The target is YbeU, an uncharacterized protein from Escherichia coli. The site is a mostly helical surface with adjoining loops, where polar and charged side chains lie among leucines and tyrosines.

The target sequence, which may be one domain of the protein: MNKEEQYLLFALSAPMEILNQGCKPAHDSPKMYTGIKEFELSSSWGINNRDDLIQTIYQMTDDGHANDLAGLYLTWHRSSPEEWKALIAGGSERGLIYTQFVAQTAMCCGEGGIKAWDYVRMGFLSRVGVLNKWLTEEESLWLQSRVYVRAHHYYHSWMHYFSAYSLGRLYWQSSQCEDNTSLREALTLYKYDSAGSRMFEELAAGSDRFYATLPWQPLTVQSECPVTLKDVSDL

The starting binder, a nanobody: QLQLVESGGGLVQAGGSMRLSCAASGSFFSLNMGWHRQAPGKQRELVAAIVILIDYYDDSVKGRFTISRDNTKNTVYLQMNSLKVEDTAVYYCARVDVLSLEASYWGQGTQVTVSS

The two are predicted to dock like this:
């Protein structure tokens, strides 16, 4: 795989690369960060080794956090306003907050919803797997190409993909809210988000405009599944 | 391995209570979770679900079972009260679809045995 297509794959994880604090990002590196030999994954992810990492990446394909809202996004796009109203009429107060979030963001996300949240995280794991010496660069590039093809199925530009990630981030943060007042505040789209603003500023202008110049295009180089990953490639 | 891990099963007398737990890693955390059970010789059936839109209970357990969650521990609970011999089954935690309630990922299961 040539360097130009590798940079497209690395861009899949750019939001997490930019937002993680305490690490020195390297947007052109298969390892994501410089100056550290290992990224700790056990406390937040429950990942302790190569097998955990690979299983987590594959399970996130269809069973990630985006799956929580997937049926609601699909229904919104394929239902009349009356059908949508009827669906949500039987919902709890908490359910109405989430379905309002879906309705307000459905045009931004499209039918893919917040799948970009999971895809960014899968890209992150694929790159830090190289840093941790659990994956070869070849294995990591193939795992990222698997994500890239899926991202192109659901999203039509880097901005579309990154916007869907940002909305998925709001959803994930809201999952920690214990009461409906906090939940409404967490899912408020007009609320200032300094981390999101920093992320989009870096994507637009940072790294000598590296991300801003990347095209949104299909891969032209066919990536083969490494022999060491063949038992999971059919998932 | 990253997965759903059920605990809290065992032997209990009819009329008793038991609480099942299902722990997950943050990467498998979901707001749409369910408890299923499989009695000997029967098909696996949905017992209760805690989903974004509204909670679900099978008619056979309504009023006796309560599903709940602790998001800070990534844990879903099934509180089972007034247990009957008919509640004897292997109980499975699952991630479910918000609308259809169909399971997409299963835990390993925990045995609940209700003696008369």
């Amino acid at each position: 795989m040539n360097k130009e297509e590798q940079y497209l794959l690395f861009a899949l994880s750019a939001p997490m690369e930019i937002l993680n604090q305490g690490c020195k990002p390297a947007h052109d590196s298969p390892k994501m960060y410089t100056g550290i030999k290992e990224f700790e994954l056990s406390s937040s992810w429950g990942i302790n080794n190569r097998d955990d990492l690979i299983q987590t990446i594959y399970q996130m394909t269809d069973d990630g956090h985006a799956n929580d809202l997937a049926g609601l996004y699909l229904t919104w796009h394929r239902s009349s306003p009356e059908e949508w109203k009827a669906l949500i009429a039987g919902g709890s107060e908490r359910g109405l907050i989430y379905t309002q979030f879906v309705a307000q963001t459905a045009m931004c996300c499209g039918e893919g919803g917040i799948k970009a949240w999971d895809y960014v995280r899968m890209g992150f794991l694929s790159r830090v797997g190289v840093l941790n010496k659990w994956l070869t660069e070849e294995e990591s590039l193939w795992l990222q190409s698997r994500v890239y093809v899926r991202a192109h199925h659901y999203y039509h530009s880097w901005m579309h993909y990154f916007s869907a990630y940002s909305l998925g981030r709001l959803y994930w943060q809201s999952s920690q809210c214990e009461d409906n007042t906090s939940l409404r505040e967490a899912l408020t789209l007009y609320k200032y988000d300094s981390a999101g603003s920093r992320m989009f500023e870096e994507l637009a202008a940072g790294s000598d405009r590296f991300y801003a110049t990347l095209p949104w295009q299909p891969l032209t180089v066919q990536s083969e599944c490494p022999v060491t990953l063949k038992d999971v490639s059919d998932l | 391995q990253l997965q759903l891990v059920e605990s809290g099963g065992g032997l209990v007398q009819a009329g008793g209570s038991m609480r099942l737990s299902c722990a997950a890693s943050g990467s498998f955390f979901s707001l749409n979770m369910g408890w299923h059970r499989q009695a000997p010789g029967k098909q696996r059936e949905l017992v209760a679900a805690i989903v974004i839109l509204i909670d679900y209970y099978d008619d056979s357990v309504k009023g006796r079972f309560t599903i709940s969650r602790d998001n800070t521990k990534n844990t879903v609970y099934l509180q089972m009260n007034s247990l009957k011999v008919e509640d004897t089954a292997v109980y499975y935690c699952a991630r479910v679809d918000v609308l259809s309630l169909e399971a997409s990922y299963w835990g390993q299961g925990t045995q609940v045995t209700v003696s008369s």

All structures and outcomes here are computed, and none has been checked by experiment. Residues are numbered sequentially along each chain, without an antibody scheme. Every substitution is in the binder, and each candidate is made from and compared with the working design, the best so far.

The first candidate changes phenylalanine 29 to methionine in CDR1 and arginine 95 to tyrosine in CDR3. Phe29 rests on target Ser175, while Arg95 hydrogen-bonds to the backbone of target Asp63 and Gly64. The result is a large predicted loss. The binder shifts, with Met29 reaching target His65 and Tyr171, and Tyr95 bonding to target Asn67 and Asp68. Removing a positive charge beside Asp63 is a plausible cause, though neither substitution is isolated.

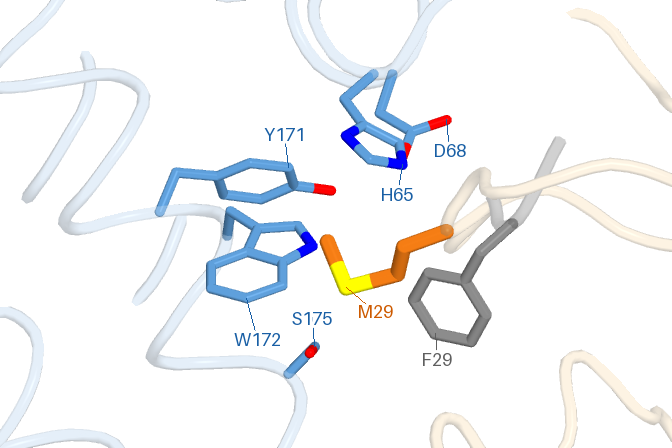
Phenylalanine 29 to methionine near target His65, Tyr171 and Ser175, with the old side chain gray, the new one orange and target residues blue. The close-ups each come from a single predicted structure, whose polar contacts are dashed; some don't hold up in repeat predictions, and the text doesn't count them.

Next come phenylalanine 29 to tyrosine and leucine 31 to arginine. Phe29 touches target Ser175, and Leu31 lies against target Tyr98 and Tyr171, its backbone bonded to target Asp68. This candidate scores level with the working design and is set aside. Tyr29 moves to target His65 and Trp172. Arg31 hydrogen-bonds to both target tyrosines but approaches target Arg94, so repulsion may offset the new bonds.

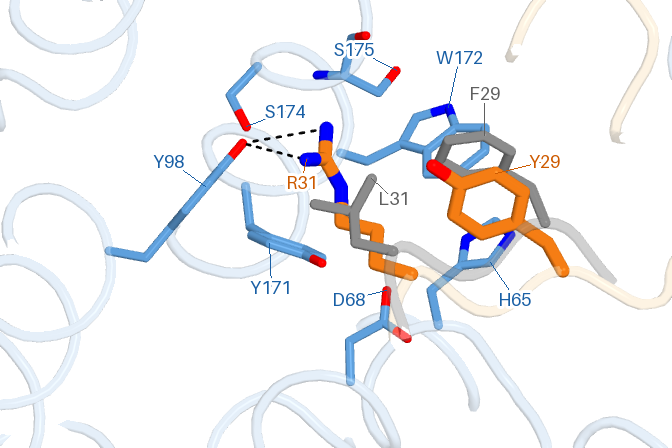
Leucine 31 to arginine and phenylalanine 29 to tyrosine, with target His65, Tyr98, Tyr171 and Trp172.

Serine 27 to glutamate and phenylalanine 28 to histidine replace CDR1 residues that touch target Trp45 and Gln59, respectively. Predicted binding is about the same, and neither is kept. Glu27 forms a salt bridge with target Arg121, and His28 bonds to Gln59. Polar groups give up water to make such bonds, which may leave little net benefit.

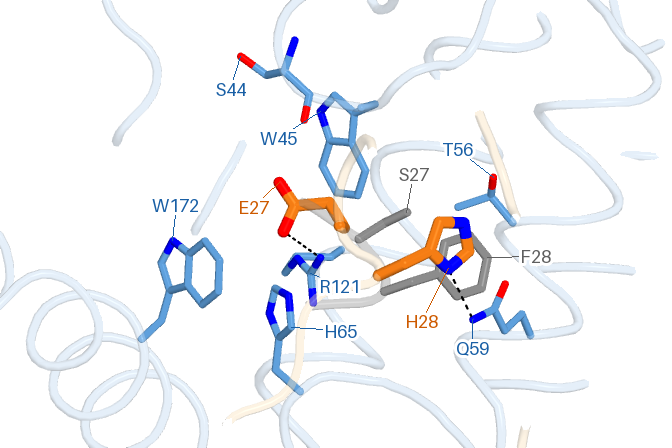
Serine 27 to glutamate and phenylalanine 28 to histidine, with target Trp45, Gln59, His65 and Arg121.

Another candidate pairs leucine 31 to proline with leucine 53 to tyrosine. Leu31 meets target Asp68, Tyr98 and Tyr171, while Leu53, in CDR2, sits against target Leu87 and Gly91 and pairs backbones with target Ser92. The outcome is roughly a tie, so the working design stays. Proline, lacking an amide hydrogen, loses the backbone bond to Asp68, and binder Ser30 lets go of that residue too. Tyr53 extends to target Gly90 and Thr99, which may compensate.

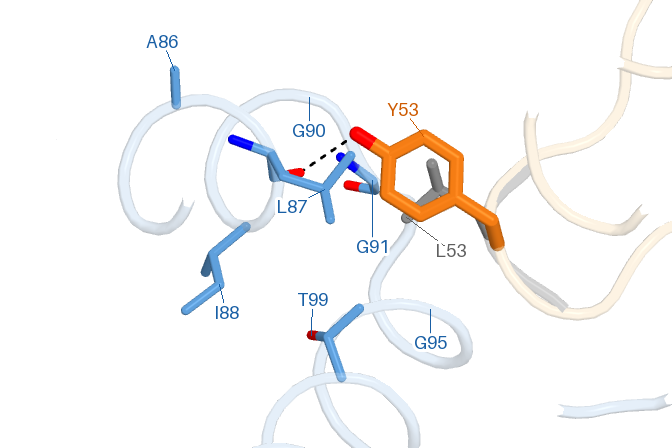
Leucine 53 to tyrosine, with target Leu87, Gly90, Gly91 and Thr99.

Leucine 53 to tryptophan and arginine 95 to serine alter the contacts with target Leu87 and Gly91 and with target Asp63 and Gly64, respectively. The candidate is predicted to bind more weakly. Trp53 retains the backbone pairing and adds target Ile88, but Ser95 hardly reaches Asp63. The missing arginine is again the likelier cause.

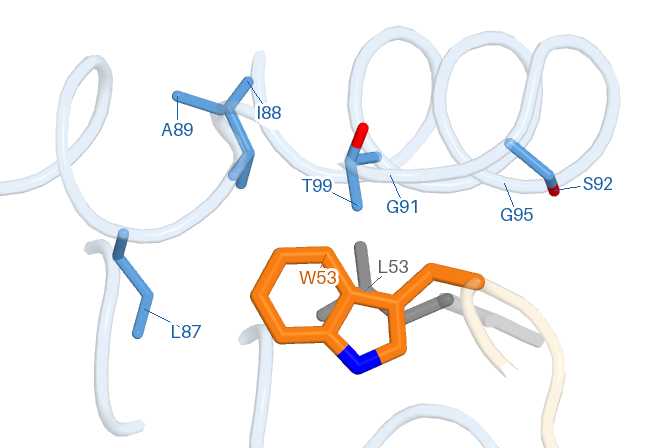
Leucine 53 to tryptophan, with target Leu87, Ile88, Gly91 and Ser92.

Isoleucine 52 to threonine comes with leucine 53 to threonine. Ile52 lies against target Asp68 and Tyr98, and Leu53 against target Leu87 and Gly91. This pair scores far below the working design. Thr52 keeps Tyr98 and gains a backbone bond to target Gly95, whereas Thr53 touches target Leu72 and abandons the loop around target Ser92. A small polar side chain at binder position 53 may be unable to hold CDR2 there.

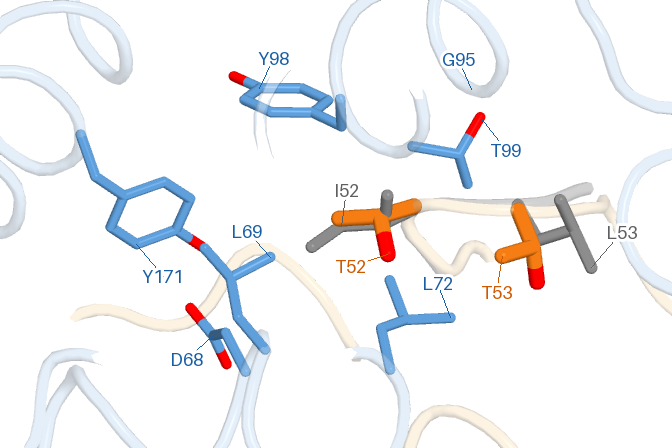
Isoleucine 52 to threonine and leucine 53 to threonine, with target Asp68, Leu72, Gly95 and Tyr98.

Serine 30 to lysine and leucine 53 to serine involve a hydrogen-bond partner of target Asp68 and the same contact with target Leu87. The predicted loss is large. No reliable binding arrangement emerges, so contacts cannot explain it, although binder position 53 is once more small and polar.

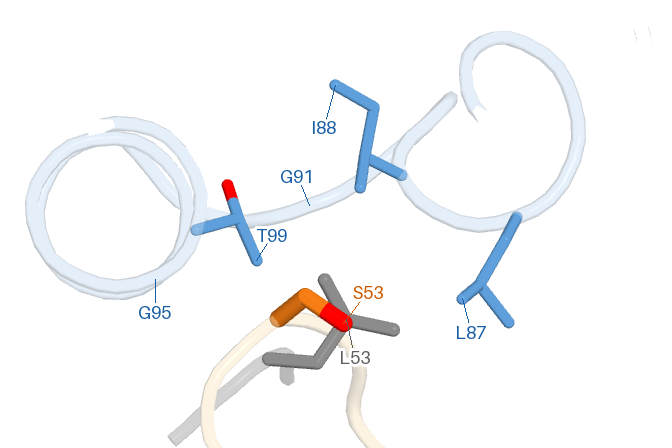
Leucine 53 to serine, with target Leu87, Gly91 and Thr99.

The next candidate changes serine 27 to leucine, beside target Trp45, and serine 30 to asparagine, at the bond to target Asp68. It scores below the working design. Leu27 adds contact with target Thr56 and Met60, but Asn30 finds no lasting partner, and binder Leu31 and Ile52 also lose Asp68. That loosening may be responsible, though the proline candidate tolerates part of it.

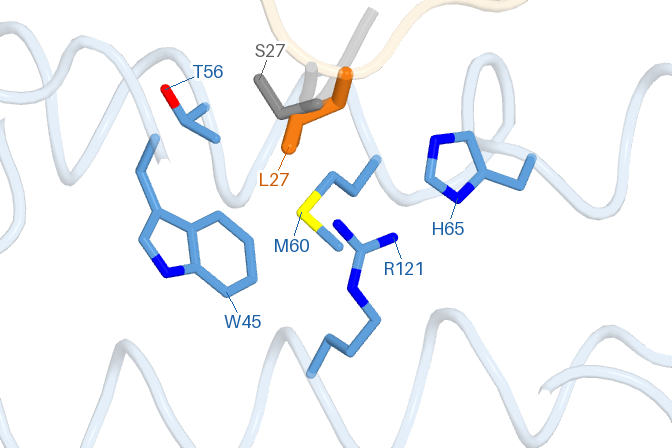
Serine 27 to leucine, with target Trp45, Thr56, Met60 and His65.

In CDR2, isoleucine 52 to valine is combined with isoleucine 54 to asparagine. Ile52 contacts target Asp68 and Tyr98, while Ile54 only grazes target Gly90 and Ser92. The candidate is predicted to bind more tightly and becomes the working design. Val52 pairs backbones with target Gly95, Asn54 bonds to target Gly90 and Arg94, and binder Asp55 gains a salt bridge to Arg94. A smaller residue and a polar one together seem to seat the loop better, but their shares are unknown.

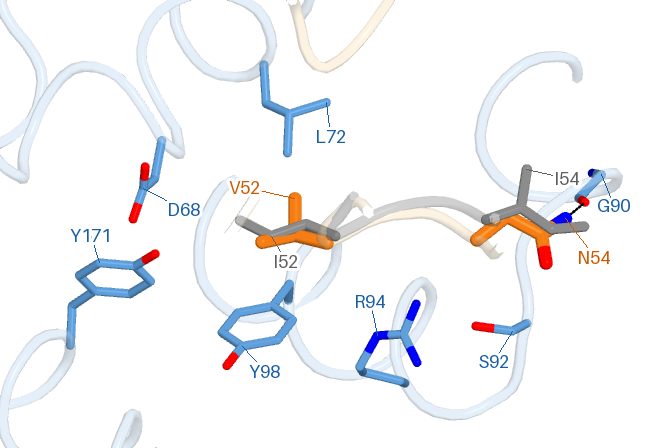
Isoleucine 52 to valine and isoleucine 54 to asparagine, with target Gly90, Ser92, Arg94 and Tyr98.

Leucine 31 to glutamine and valine 96 to isoleucine follow. Leu31 now touches target Asp68, Tyr171 and Ser175, and Val96, in CDR3, has no consistent contact. The prediction hardly moves, and the pair is dropped. Gln31 bonds to target Tyr98 and Tyr171, and Ile96 remains unengaged. Backbone bonds lost in CDR2 may cancel any benefit.

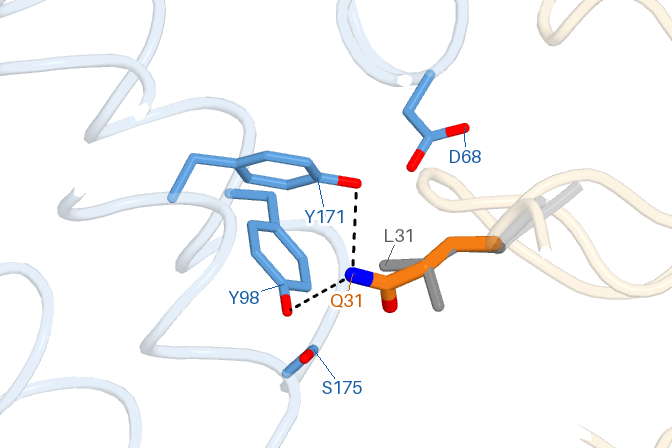
Leucine 31 to glutamine, with target Asp68, Tyr98, Tyr171 and Ser175.

Phenylalanine 28 to leucine is tried alone, at a ring that by now only brushes target Gln59. It brings a predicted gain and is carried forward. Leu28 settles against Gln59, binder Ser27 engages target Gln59 and Met60, and binder Arg95 forms a salt bridge with target Asp63. The smaller side chain probably lets its neighbors fit more closely.

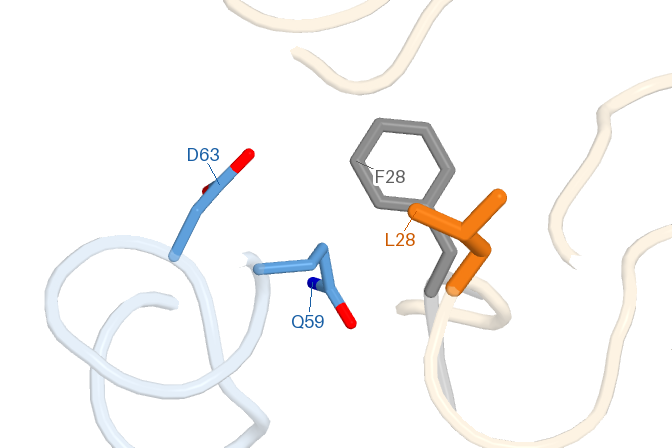
Phenylalanine 28 to leucine, with target Gln59 and Asp63.

Valine 51 to threonine is paired with aspartate 97 to glutamate. Val51 bonds through its backbone to target Arg94, and Asp97 has no stable partner on the target. The candidate scores slightly above the working design and replaces it. Thr51 keeps that bond, Glu97 just skims target Gly71, and binder Asn54 gains a bond to the backbone of target Ser92. These modest changes do not show which substitution helps.

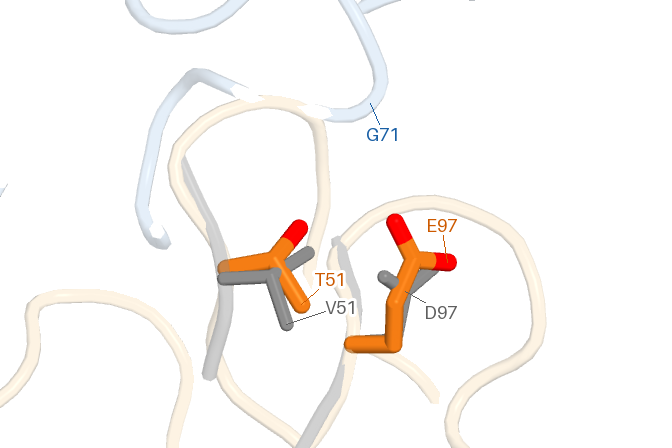
Valine 51 to threonine and aspartate 97 to glutamate, with target Gly71.

Glycine 26 to phenylalanine and leucine 31 to tyrosine both fall in CDR1. Gly26 lightly touches target Ser44, Trp45 and His65, and Leu31 rests on target Tyr98, Tyr171 and Ser175. A predicted loss follows. Phe26 reaches target Gly46, Ile47, Asp52 and Gln59, Tyr31 trades Tyr171 and Ser175 for target Arg94, and binder Ser27 loses target Gln59 and Met60. The added bulk may displace CDR1.

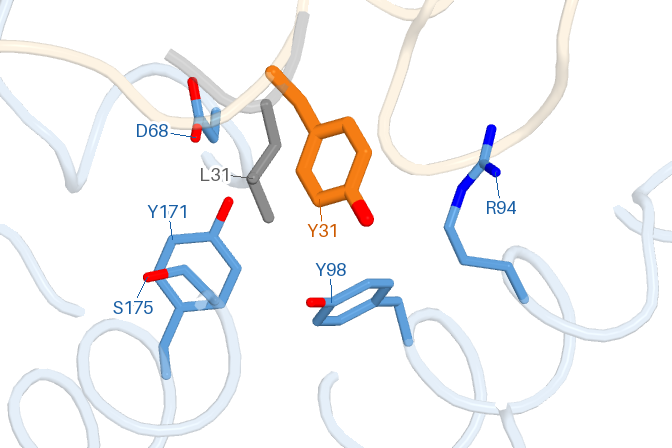
Leucine 31 to tyrosine, with target Asp68, Arg94, Tyr98 and Tyr171.

Another candidate takes valine 52 to isoleucine and aspartate 55 to glutamate. Val52 meets target Leu69, Gly95 and Tyr98, and Asp55 holds the salt bridge to target Arg94. It is predicted to bind slightly more weakly. Ile52 lacks the backbone bond to Gly95, Glu55 loses the bridge, and binder Thr51 and Asn54 release Arg94. An extra carbon at either position may disturb a close fit.

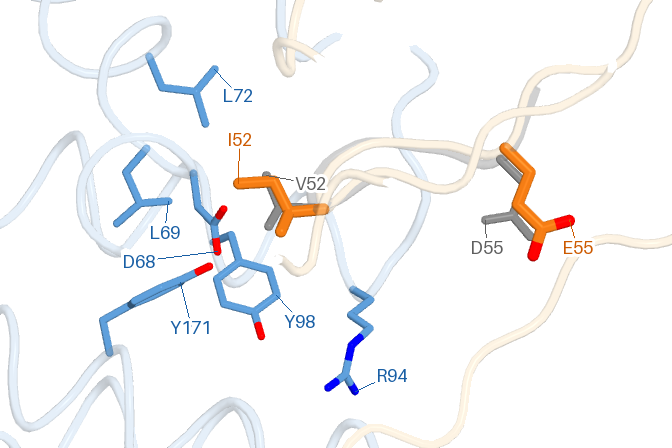
Valine 52 to isoleucine and aspartate 55 to glutamate, with target Leu69, Leu72, Arg94 and Tyr98.

Leucine 28 to tyrosine accompanies methionine 33 to arginine. Leu28 sits against target Gln59, while Met33 makes no regular contact with the target. The pair scores below the working design. Tyr28 moves to target Asp63, Gly64 and His65, and binder Ser27 again loses Gln59 and Met60. This fits a preference for less bulk at binder position 28, though Arg33, still unengaged, could act indirectly.

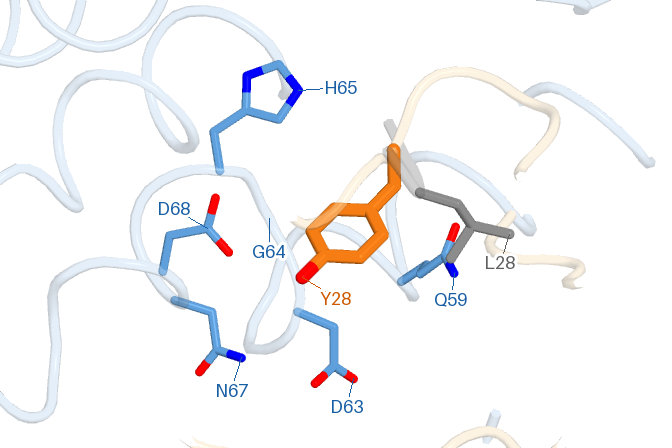
Leucine 28 to tyrosine, with target Gln59, Asp63, Gly64 and His65.

Serine 27 to glutamine changes a residue that bonds to target Gln59 and touches target Met60. Predicted binding is essentially unchanged, so serine stays. Gln27 spreads across target Trp45, Thr56, Met60 and His65 and bonds to target Arg121. Meanwhile CDR2 loses backbone bonds to target Ser92 and Arg94, perhaps an even trade.

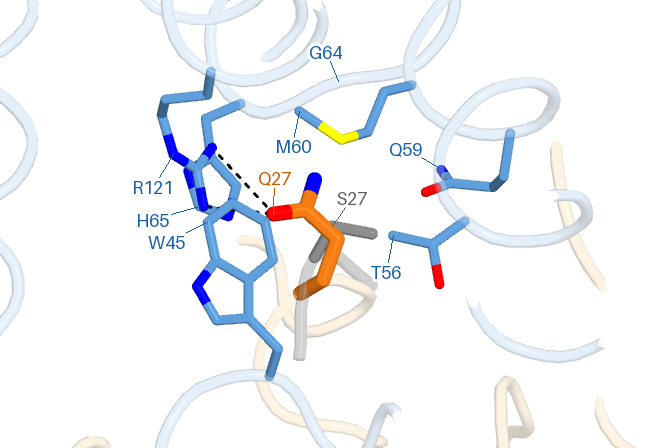
Serine 27 to glutamine, with target Trp45, Met60, His65 and Arg121.

Threonine 51 to aspartate alters a residue whose backbone bonds to target Arg94. The result is a predicted loss. Asp51 keeps that bond without forming a salt bridge, while binder Arg95 loses its bridge to target Asp63 and binder Leu31 leaves target Ser175. The local contacts do not explain the outcome, so the effect may be indirect.

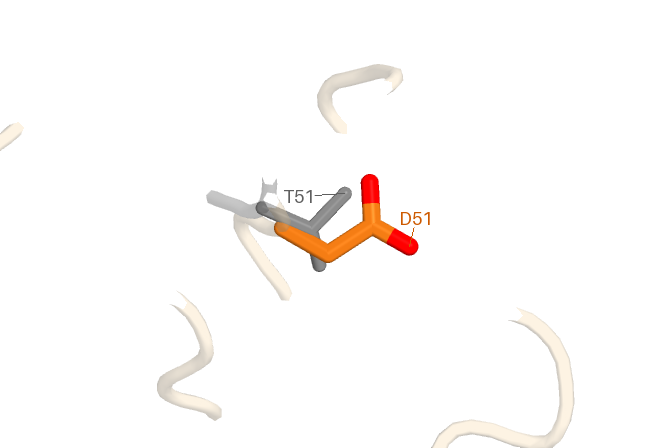
Threonine 51 to aspartate, with no target residue near enough to be drawn.

The best design overall carries phenylalanine 28 to leucine, valine 51 to threonine, isoleucine 52 to valine, isoleucine 54 to asparagine and aspartate 97 to glutamate. It scores far above the starting binder, and its interface is predicted with confidence.

Its sequence: QLQLVESGGGLVQAGGSMRLSCAASGSLFSLNMGWHRQAPGKQRELVAAITVLNDYYDDSVKGRFTISRDNTKNTVYLQMNSLKVEDTAVYYCARVEVLSLEASYWGQGTQVTVSS

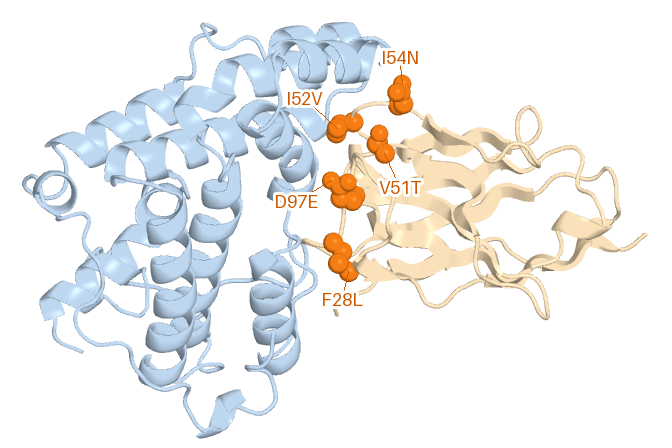
The whole final complex, with the target pale blue, the binder pale orange and the side chains that differ from the start as orange spheres.

Against this target, the predictions favor a close fit by all three binder loops over extra contacts from any single side chain. In CDR1 they favor leucine over a large aromatic at position 28, against target Gln59, with binder Ser30, Asn32 and the backbone of Leu31 bonding to target Asp68. Binder positions 27 and 31 accept several replacements, but no candidate changing them shows a predicted gain.

In CDR2, the favored arrangement lays the binder's backbone along target Ser92, Arg94 and Gly95. On the binder it uses an uncharged residue at 51, a compact valine at 52, a sizable, largely hydrophobic residue at 53, asparagine at 54 and aspartate at 55 for the salt bridge. In CDR3, the predictions favor keeping Arg95 against target Asp63, with binder Val98 and Leu99, both untested, covering target Gly71, Leu72 and Leu87.

The predictions disfavor aspartate at binder position 51. They also weigh against small polar residues at 53, replacing Ser30 or Arg95, and crowding CDR1 with large rings at 26, 28 or 31, although these cautions rest mostly on paired substitutions.